Reshaping a minibinder against a bacterial metal-dependent hydrolase

A phenylalanine juts from a β-strand of the target, a bacterial metal-dependent hydrolase, with histidines, lysines and arginines lining the site around it. An 80-residue minibinder is modelled against this surface. None of these binders has been made or tested, so all structures and effects on binding are predictions.

Target sequence: MKPRPVDYLGGYPETVREQAHDLHRAGRLLPMLQKRYAESHDVTDNARLYAYVQDMKRSHMKSSPPLGKVRYCEKISTVHKALGLHSFVVRVQGKKLKRKNELRVGSVFKSLPADFLYMIVAHELAHLRHKDHDKAFYRLCKHIDPQYHRHELDLRLWLWAERTPADQIA

Starting binder: MERRYRIGVRFFTPRGSVEAGSYVNTDGERLTAEEIRELLELALEDALEEAGEPPLEVEPSTSDPETRELARRIAREILQ

Computed backbone of the complex, before any changes:
């Protein structure tokens, strides 16, 4: 078993990556983010997450596909990339077809700042309407979370800083 | 930059079929075998719960041809 290193900053310009490296090497990145994102949340179990997500869905996506299940997921290492996980079940029995949608949120978000939880839920809710990360998808993300792109970058910086020791940066 | 994967399974039972799976985005990198295994384990759990009966046949379902053969091998390992 040899997992590849997670590239938390993949897709960002070299200037952003260089600044992140400089700040982290100096020991300033994570403290700066922690100061910027000081607000925690109490959404710490599946029932609270369900209510949280349904409230956001009702507030911003009044005419949207039903969402039957929302839960934290402990086993999703791919969520370490802070992109989220949309799950589905389709049952065909005779000529009948039923589709159920589920959102899974990485359990790491229980202990992350409130703004990051909001951003990842906005991301997954937007996937109820848009499967791909196209202009319409991001327009909906920004409708729900006006600072969506800032929160996404800062989440990735946060996870990178937590998981990449500063003394291992050249 | 980002790559979107669909990883799942389809159960075939005497009463019909059940497909379960997940969508995941990566930062342009391919899913590793361990990541595929985790997603397949989730899909198998979801499919079994929905079907409520043992499958006669299980088939991996992926959106990425390159990932397809690896997913088959992993699914066989999990089901043994």
């Amino acid at each position: 078993m040899k997992p590849r290193p997670v590239d938390y900053l993949g897709g960002y310009p070299e200037t952003v990556r260089e600044q992140a490296h400089d700040l982290h090497r100096a020991g300033r990145l994570l403290p700066m983010l922690q100061k910027r994102y000081a607000e925690s949340h109490d959404v710490t179990d599946n029932a609270r997450l369900y209510a949280y997500v349904q409230d956001m869905k009702r507030s911003h996506m009044k005419s949207s596909p039903p969402l039957g299940k929302v839960r934290y997921c402990e086993k999703i290492s791919t969520v370490h990339k802070a992109l989220g996980l949309h799950s589905f079940v389709v049952r065909v029995q005779g000529k009948k077809l039923k589709r159920k949608n589920e959102l899974r949120v990485g359990s790491v978000f229980k202990s992350l700042p409130a703004d990051f939880l909001y951003m990842i839920v906005a991301h997954e809710l937007a996937h109820l309407r848009h499967k791909d990360h196209d202009k319409a998808f991001y327009r909906l993300c920004k409708h729900i979370d006006p600072q969506y792109h800032r929160h996404e970058l800062d989440l990735r910086l946060w996870l990178w800083a937590e998981r990449t020791p500063a003394d291992q940066i050249a | 930059m980002e790559r979107r994967y669909r990883i799942g399974v389809r159960f075939f039972t005497p009463r019909g079929s059940v497909e379960a799976g997940s969508y995941v985005n990566t930062d342009g990198e391919r899913l590793t075998a361990e990541e595929i295994r985790e997603l397949l384990e989730l899909a198998l759990e979801d499919a079994l719960e929905e079907a409520g009966e043992p499958p006669l046949e299980v088939e991996p379902s992926t959106s990425d041809p390159e990932t397809r053969e690896l997913a088959r091998r992993i699914a066989r390992e999990i089901l043994q």

Target residues are always marked as such; all others belong to the binder. The binder's third strand pairs its backbone with target H86, F88, V90 and V92, while its first helix presents acidic side chains to the target's basic ones. Each mutant is built on, and compared with, the incumbent, the best design so far.

What comes of E2→P/G21→E?

Result: Predicted affinity decreases. E2, in a loop, hydrogen-bonds to target H133, and G21 pairs with target F88. The mutant has no reliable binding mode, so contacts cannot show which swap is responsible.

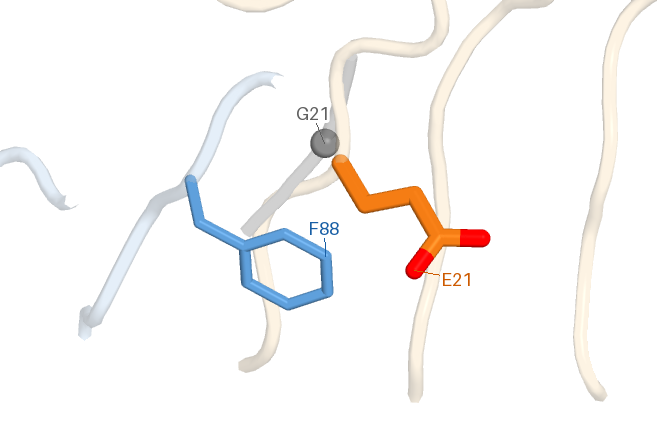
G21→E beside target F88, with the old residue gray, the new one orange and the target blue. Only one of the repeated predictions is pictured each time, with dashes for its possible hydrogen bonds; the text follows the consensus of the predictions, so the two can differ.

How does S22→N/T26→K/R30→Q/L42→I fare?

Result: It ranks about level, and the incumbent stays. N22 keeps serine's hydrogen bond to target S87 and its contact with target L85. I42 still meets target R104 but trades target C73 for K75. K26 makes no lasting contact, and the links from positions 30 and 35 to target R4 vanish without evident net cost.

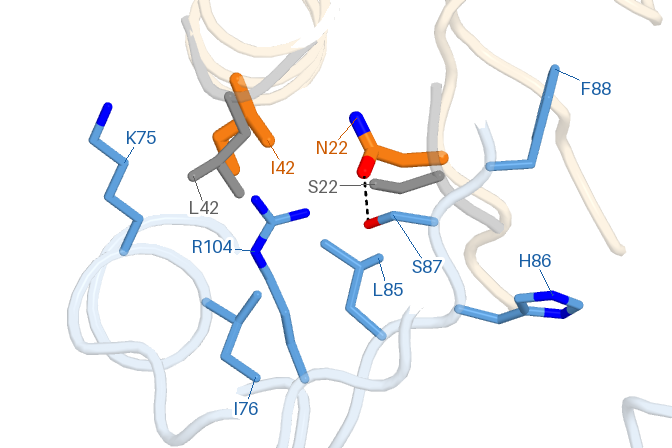
S22→N/L42→I with target K75, L85, S87 and R104.

What about R4→N/G16→Y/D27→M/E45→W?

Result: Predicted affinity is essentially unchanged, and the swaps are not kept. In the loops, Y16 now rests on target R91 and Q93, and M27 on target R156. These gains may offset the loss of binder R4's hydrogen bond to target K131 and E45's salt bridge to target K75.

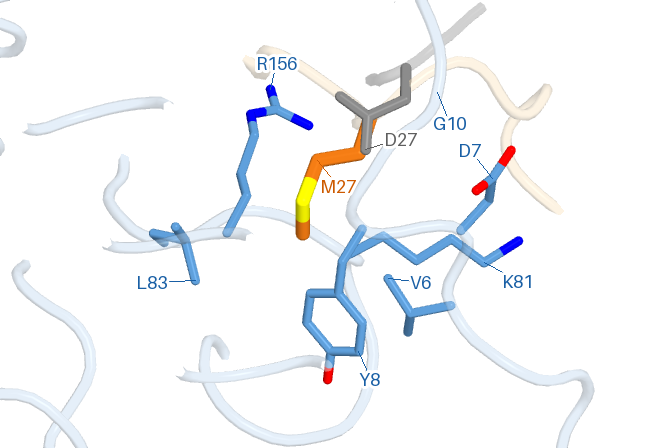
D27→M with target V6, Y8, L83 and R156.

Where does V18→Q/E29→Q/L39→Y/E50→Y land?

Result: It ranks worse and cannot be placed with confidence. In the incumbent, V18 touches target R91 and L39 touches target L85, while E29 pairs with target R4 and E50 with target R91 and K100. Removing two acids from a basic site is a plausible cause.

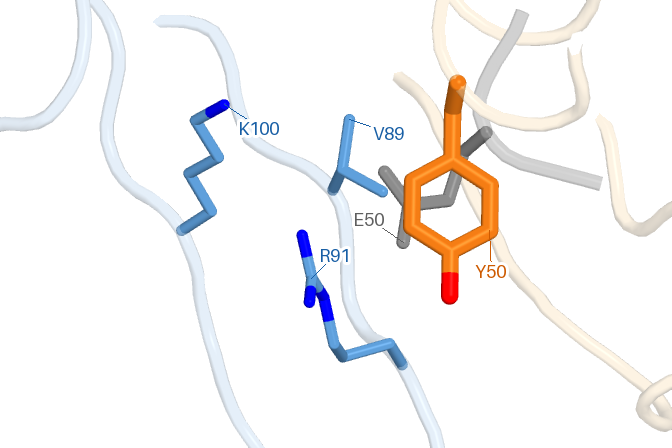
E50→Y with target V89, R91 and K100.

What does E19→Y/S22→Y do?

Result: The pair is computed to be unfavorable. E19 lies against target F88, and S22 against target L85. Two large rings may crowd the paired strands, though the mutant's position is too uncertain to tell.

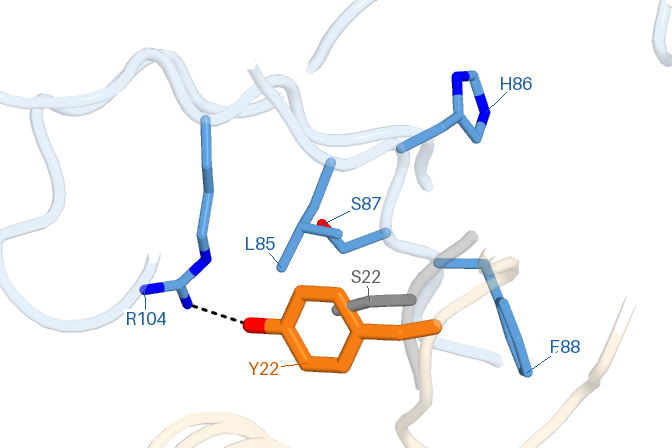
S22→Y with target L85, S87 and R104.

How does S22→E/Y23→A/T26→E/T32→S compare?

Result: Predicted affinity decreases sharply, and no dependable complex emerges. Alanine removes the ring that Y23 lays on target F88, and glutamate replaces the small serine bonded to target S87. T26 and T32 had little or no contact, making them less likely causes.

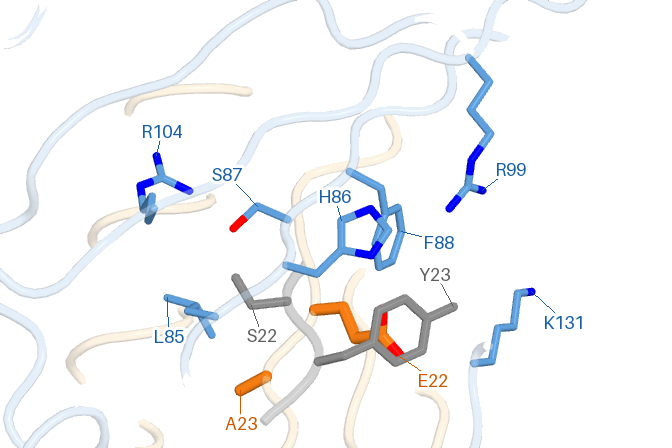
S22→E/Y23→A, overlaid on the incumbent's pose, with target L85, S87 and F88.

What follows from E2→P/R30→E/E50→A?

Result: The mutant ranks worse. A50 only grazes target V89 and R91 and loses the salt bridges to target R91 and K100. P2 and E30 give up hydrogen bonds to target H133 and R4, respectively, so the cost may be shared.

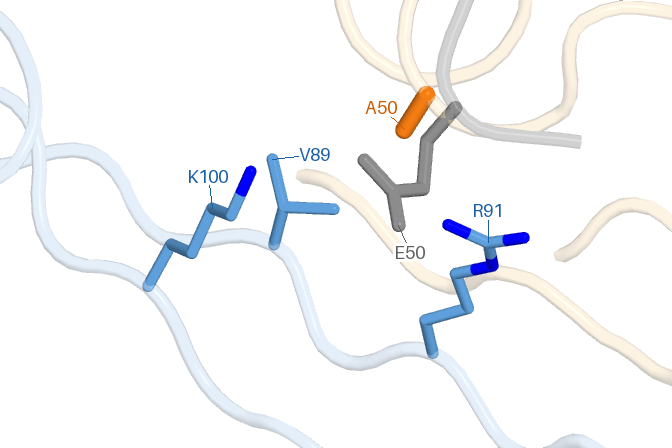
E50→A with target V89, R91 and K100.

And E19→V/A20→N?

Result: This is computed to be strongly unfavorable. E19 pairs with target V90, and A20 just brushes target F88 and V89. A larger, polar residue at 20 may disturb the strand pairing, but there is no trustworthy structure to confirm it.

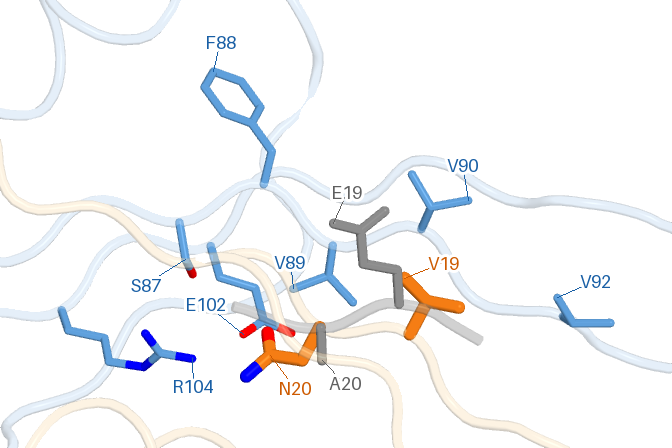
E19→V/A20→N with target F88, V89 and V90.

What is the effect of G21→E/Y23→T?

Result: Predicted affinity decreases. Both positions keep their backbone hydrogen bonds, and E21 reaches target F88. However, T23 no longer covers that ring, and R6 and E19 lose it too. A charged glutamate is probably a poor substitute for this packing.

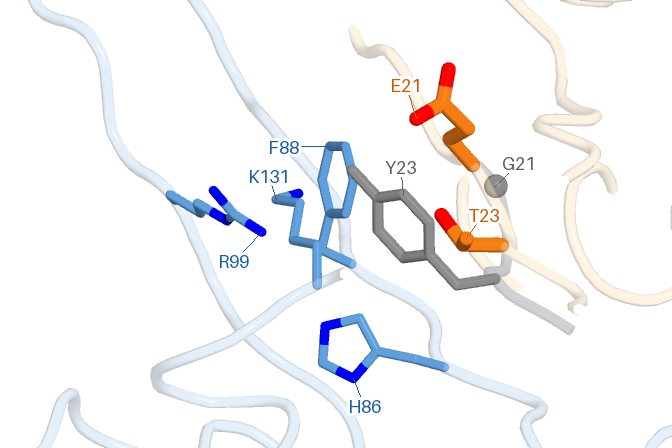
G21→E/Y23→T with target H86 and F88.

How does A20→K/E35→R turn out?

Result: It ranks far worse, with no convincing placement. E35, on the first helix, forms salt bridges with target R4 and K81, which arginine would be expected to repel. Lysine at 20 adds bulk and further positive charge, so either swap could be responsible.

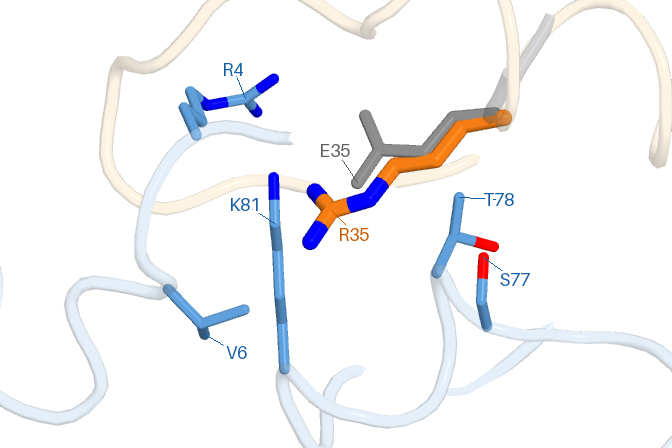
E35→R, overlaid on the incumbent's pose, with target R4 and K81.

What happens with E2→L/Y23→L?

Result: The change is computed to be unfavorable. L2 nestles against target H123, H133 and R156, and L23 keeps the backbone pairing while touching target H86 and F88. These local contacts do not explain the decline, though the helix loses its links to target R4 and C73 from E35 and L42, along with E45's salt bridge.

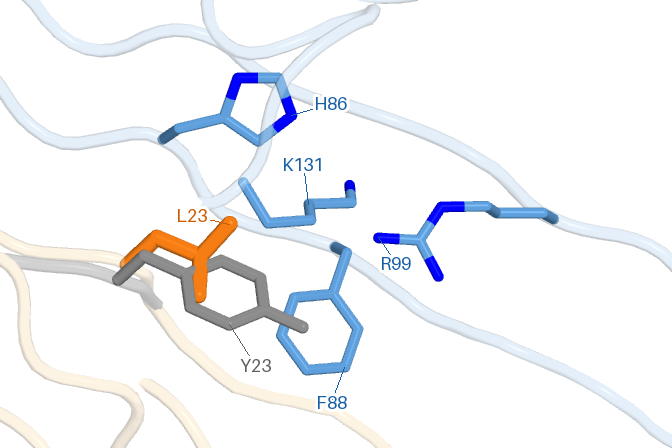
Y23→L with target H86, F88 and K131.

Where does R15→H/V18→Y/Y23→G/V24→L stand?

Result: Predicted affinity decreases steeply, and the binding mode is unresolved. R15 and V24 scarcely reach the target, whereas V18 rests on target R91. Glycine at 23 removes the ring from target F88 and may loosen the strand, although no swap is isolated here.

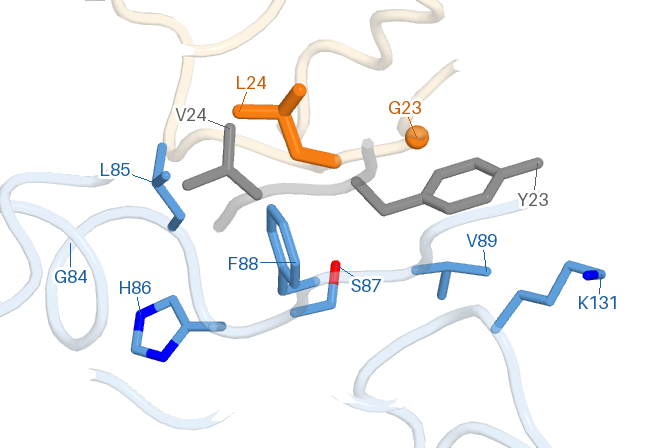
Y23→G/V24→L with target L85, H86 and F88.

What does Y23→F/D27→W/E29→D bring?

Result: It is computed to be roughly neutral, so the starting design remains the incumbent. F23 preserves tyrosine's contacts with target H86 and F88, suggesting that the hydroxyl is dispensable. W27 spreads over target V6, Y8, L83 and R156, perhaps balancing the shorter D29's lost salt bridge to target R4.

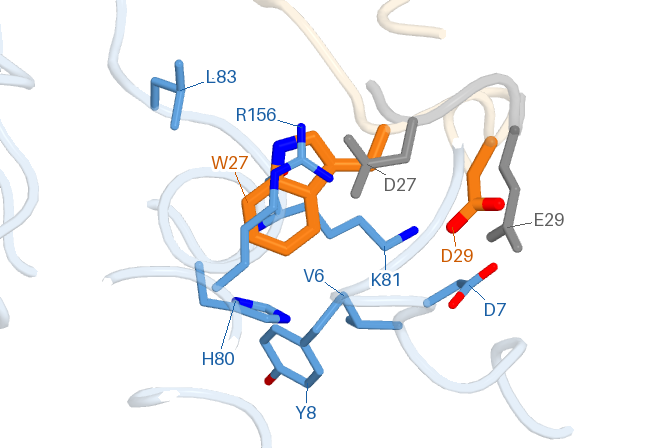
D27→W/E29→D with target V6, Y8, K81, L83 and R156.

How does S17→Y/N25→Y fare?

Result: Predicted affinity increases, and this mutant becomes the incumbent. Y17 keeps the backbone bond to target V92 and adds side-chain packing there. Where N25 touched only target H133, Y25 also meets target H127 and K131 and hydrogen-bonds to the latter's backbone. The rings plausibly secure both ends of the strand, though their shares cannot be separated. Binder R4 also gains a salt bridge to target D132.

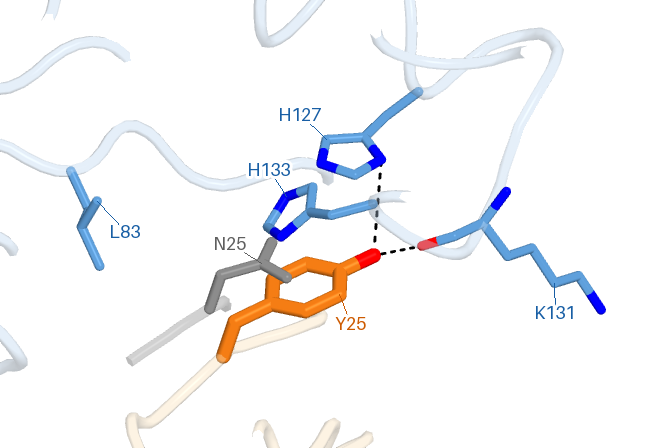
N25→Y with target H127, K131 and H133.

What comes of F12→Q/G21→W/S22→N/V24→A?

Result: It ranks better, and all four swaps carry forward. W21 adds a nonpolar surface against target F88 and V90, where glycine offered only backbone. N22 retains the hydrogen bond to target S87 and leans on target L85 and S87. This packing may outweigh A24's withdrawal from target V79 and the loss of Y23's backbone bond to target H86. Position 12 has no stable contact before or after.

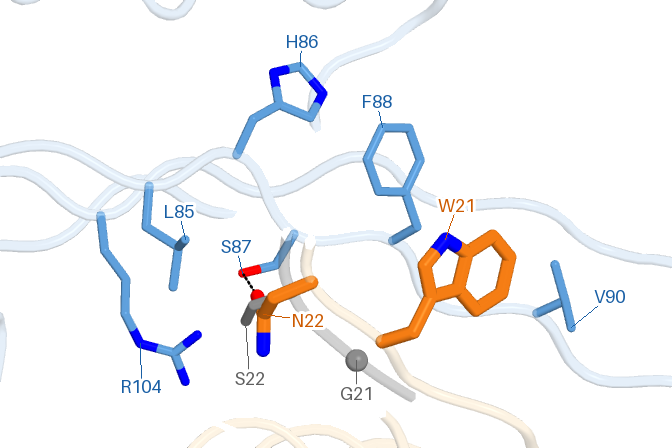
G21→W/S22→N with target L85, S87, F88 and V90.

What about W21→I/L48→Q/S63→N?

Result: The set is computed to be favorable and gives a new incumbent. I21 lets go of target V90 but stays on target F88. R6 returns to that ring and Y23 regains its backbone bond to target H86, although N22 loses its hydrogen bond. Isoleucine, compact and well suited to strands, may leave its neighbors more room. Positions 48 and 63 make no persistent contact, but indirect effects remain possible.

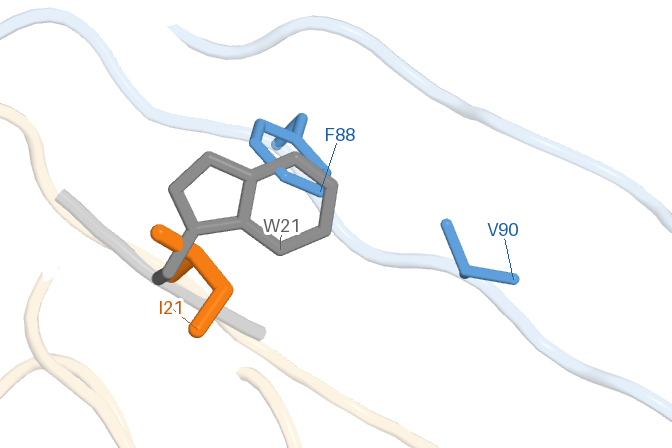
W21→I with target F88 and V90.

This last mutant is the best overall and ranks far better than the start in predicted binding. It carries F12→Q/S17→Y/G21→I/S22→N/V24→A/N25→Y/L48→Q/S63→N.

Final binder: MERRYRIGVRFQTPRGYVEAINYAYTDGERLTAEEIRELLELALEDAQEEAGEPPLEVEPSTNDPETRELARRIAREILQ

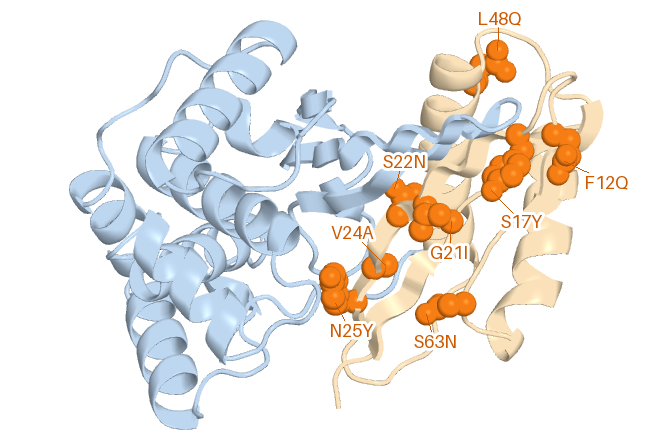
The final complex, with the target pale blue, the binder pale orange and side chains that differ from the start as orange spheres.

What does this target want from a binder? The predictions favor a strand that pairs with the target from H86 to V92 and covers target F88, using a hydrophobic residue such as isoleucine at 21 and an aromatic ring at 23. They favor tyrosines at 17, against target V92, and at 25, among target H127, K131 and H133, with a small polar residue at 22. On the helix, the best design keeps nonpolar residues at 39 and 42 and acids at 35, 41, 45, 46, 49 and 50, facing the target's lysines and arginines.

The predictions disfavor mutants that remove the ring at 23, put glutamate at 21, replace E19 or E50, enlarge A20, place tyrosine or glutamate at 22, or reverse the charge at 35. Extra packing at 27 brings no net predicted gain in the combinations tried. Because the swaps come in groups, each single-position preference is an inference.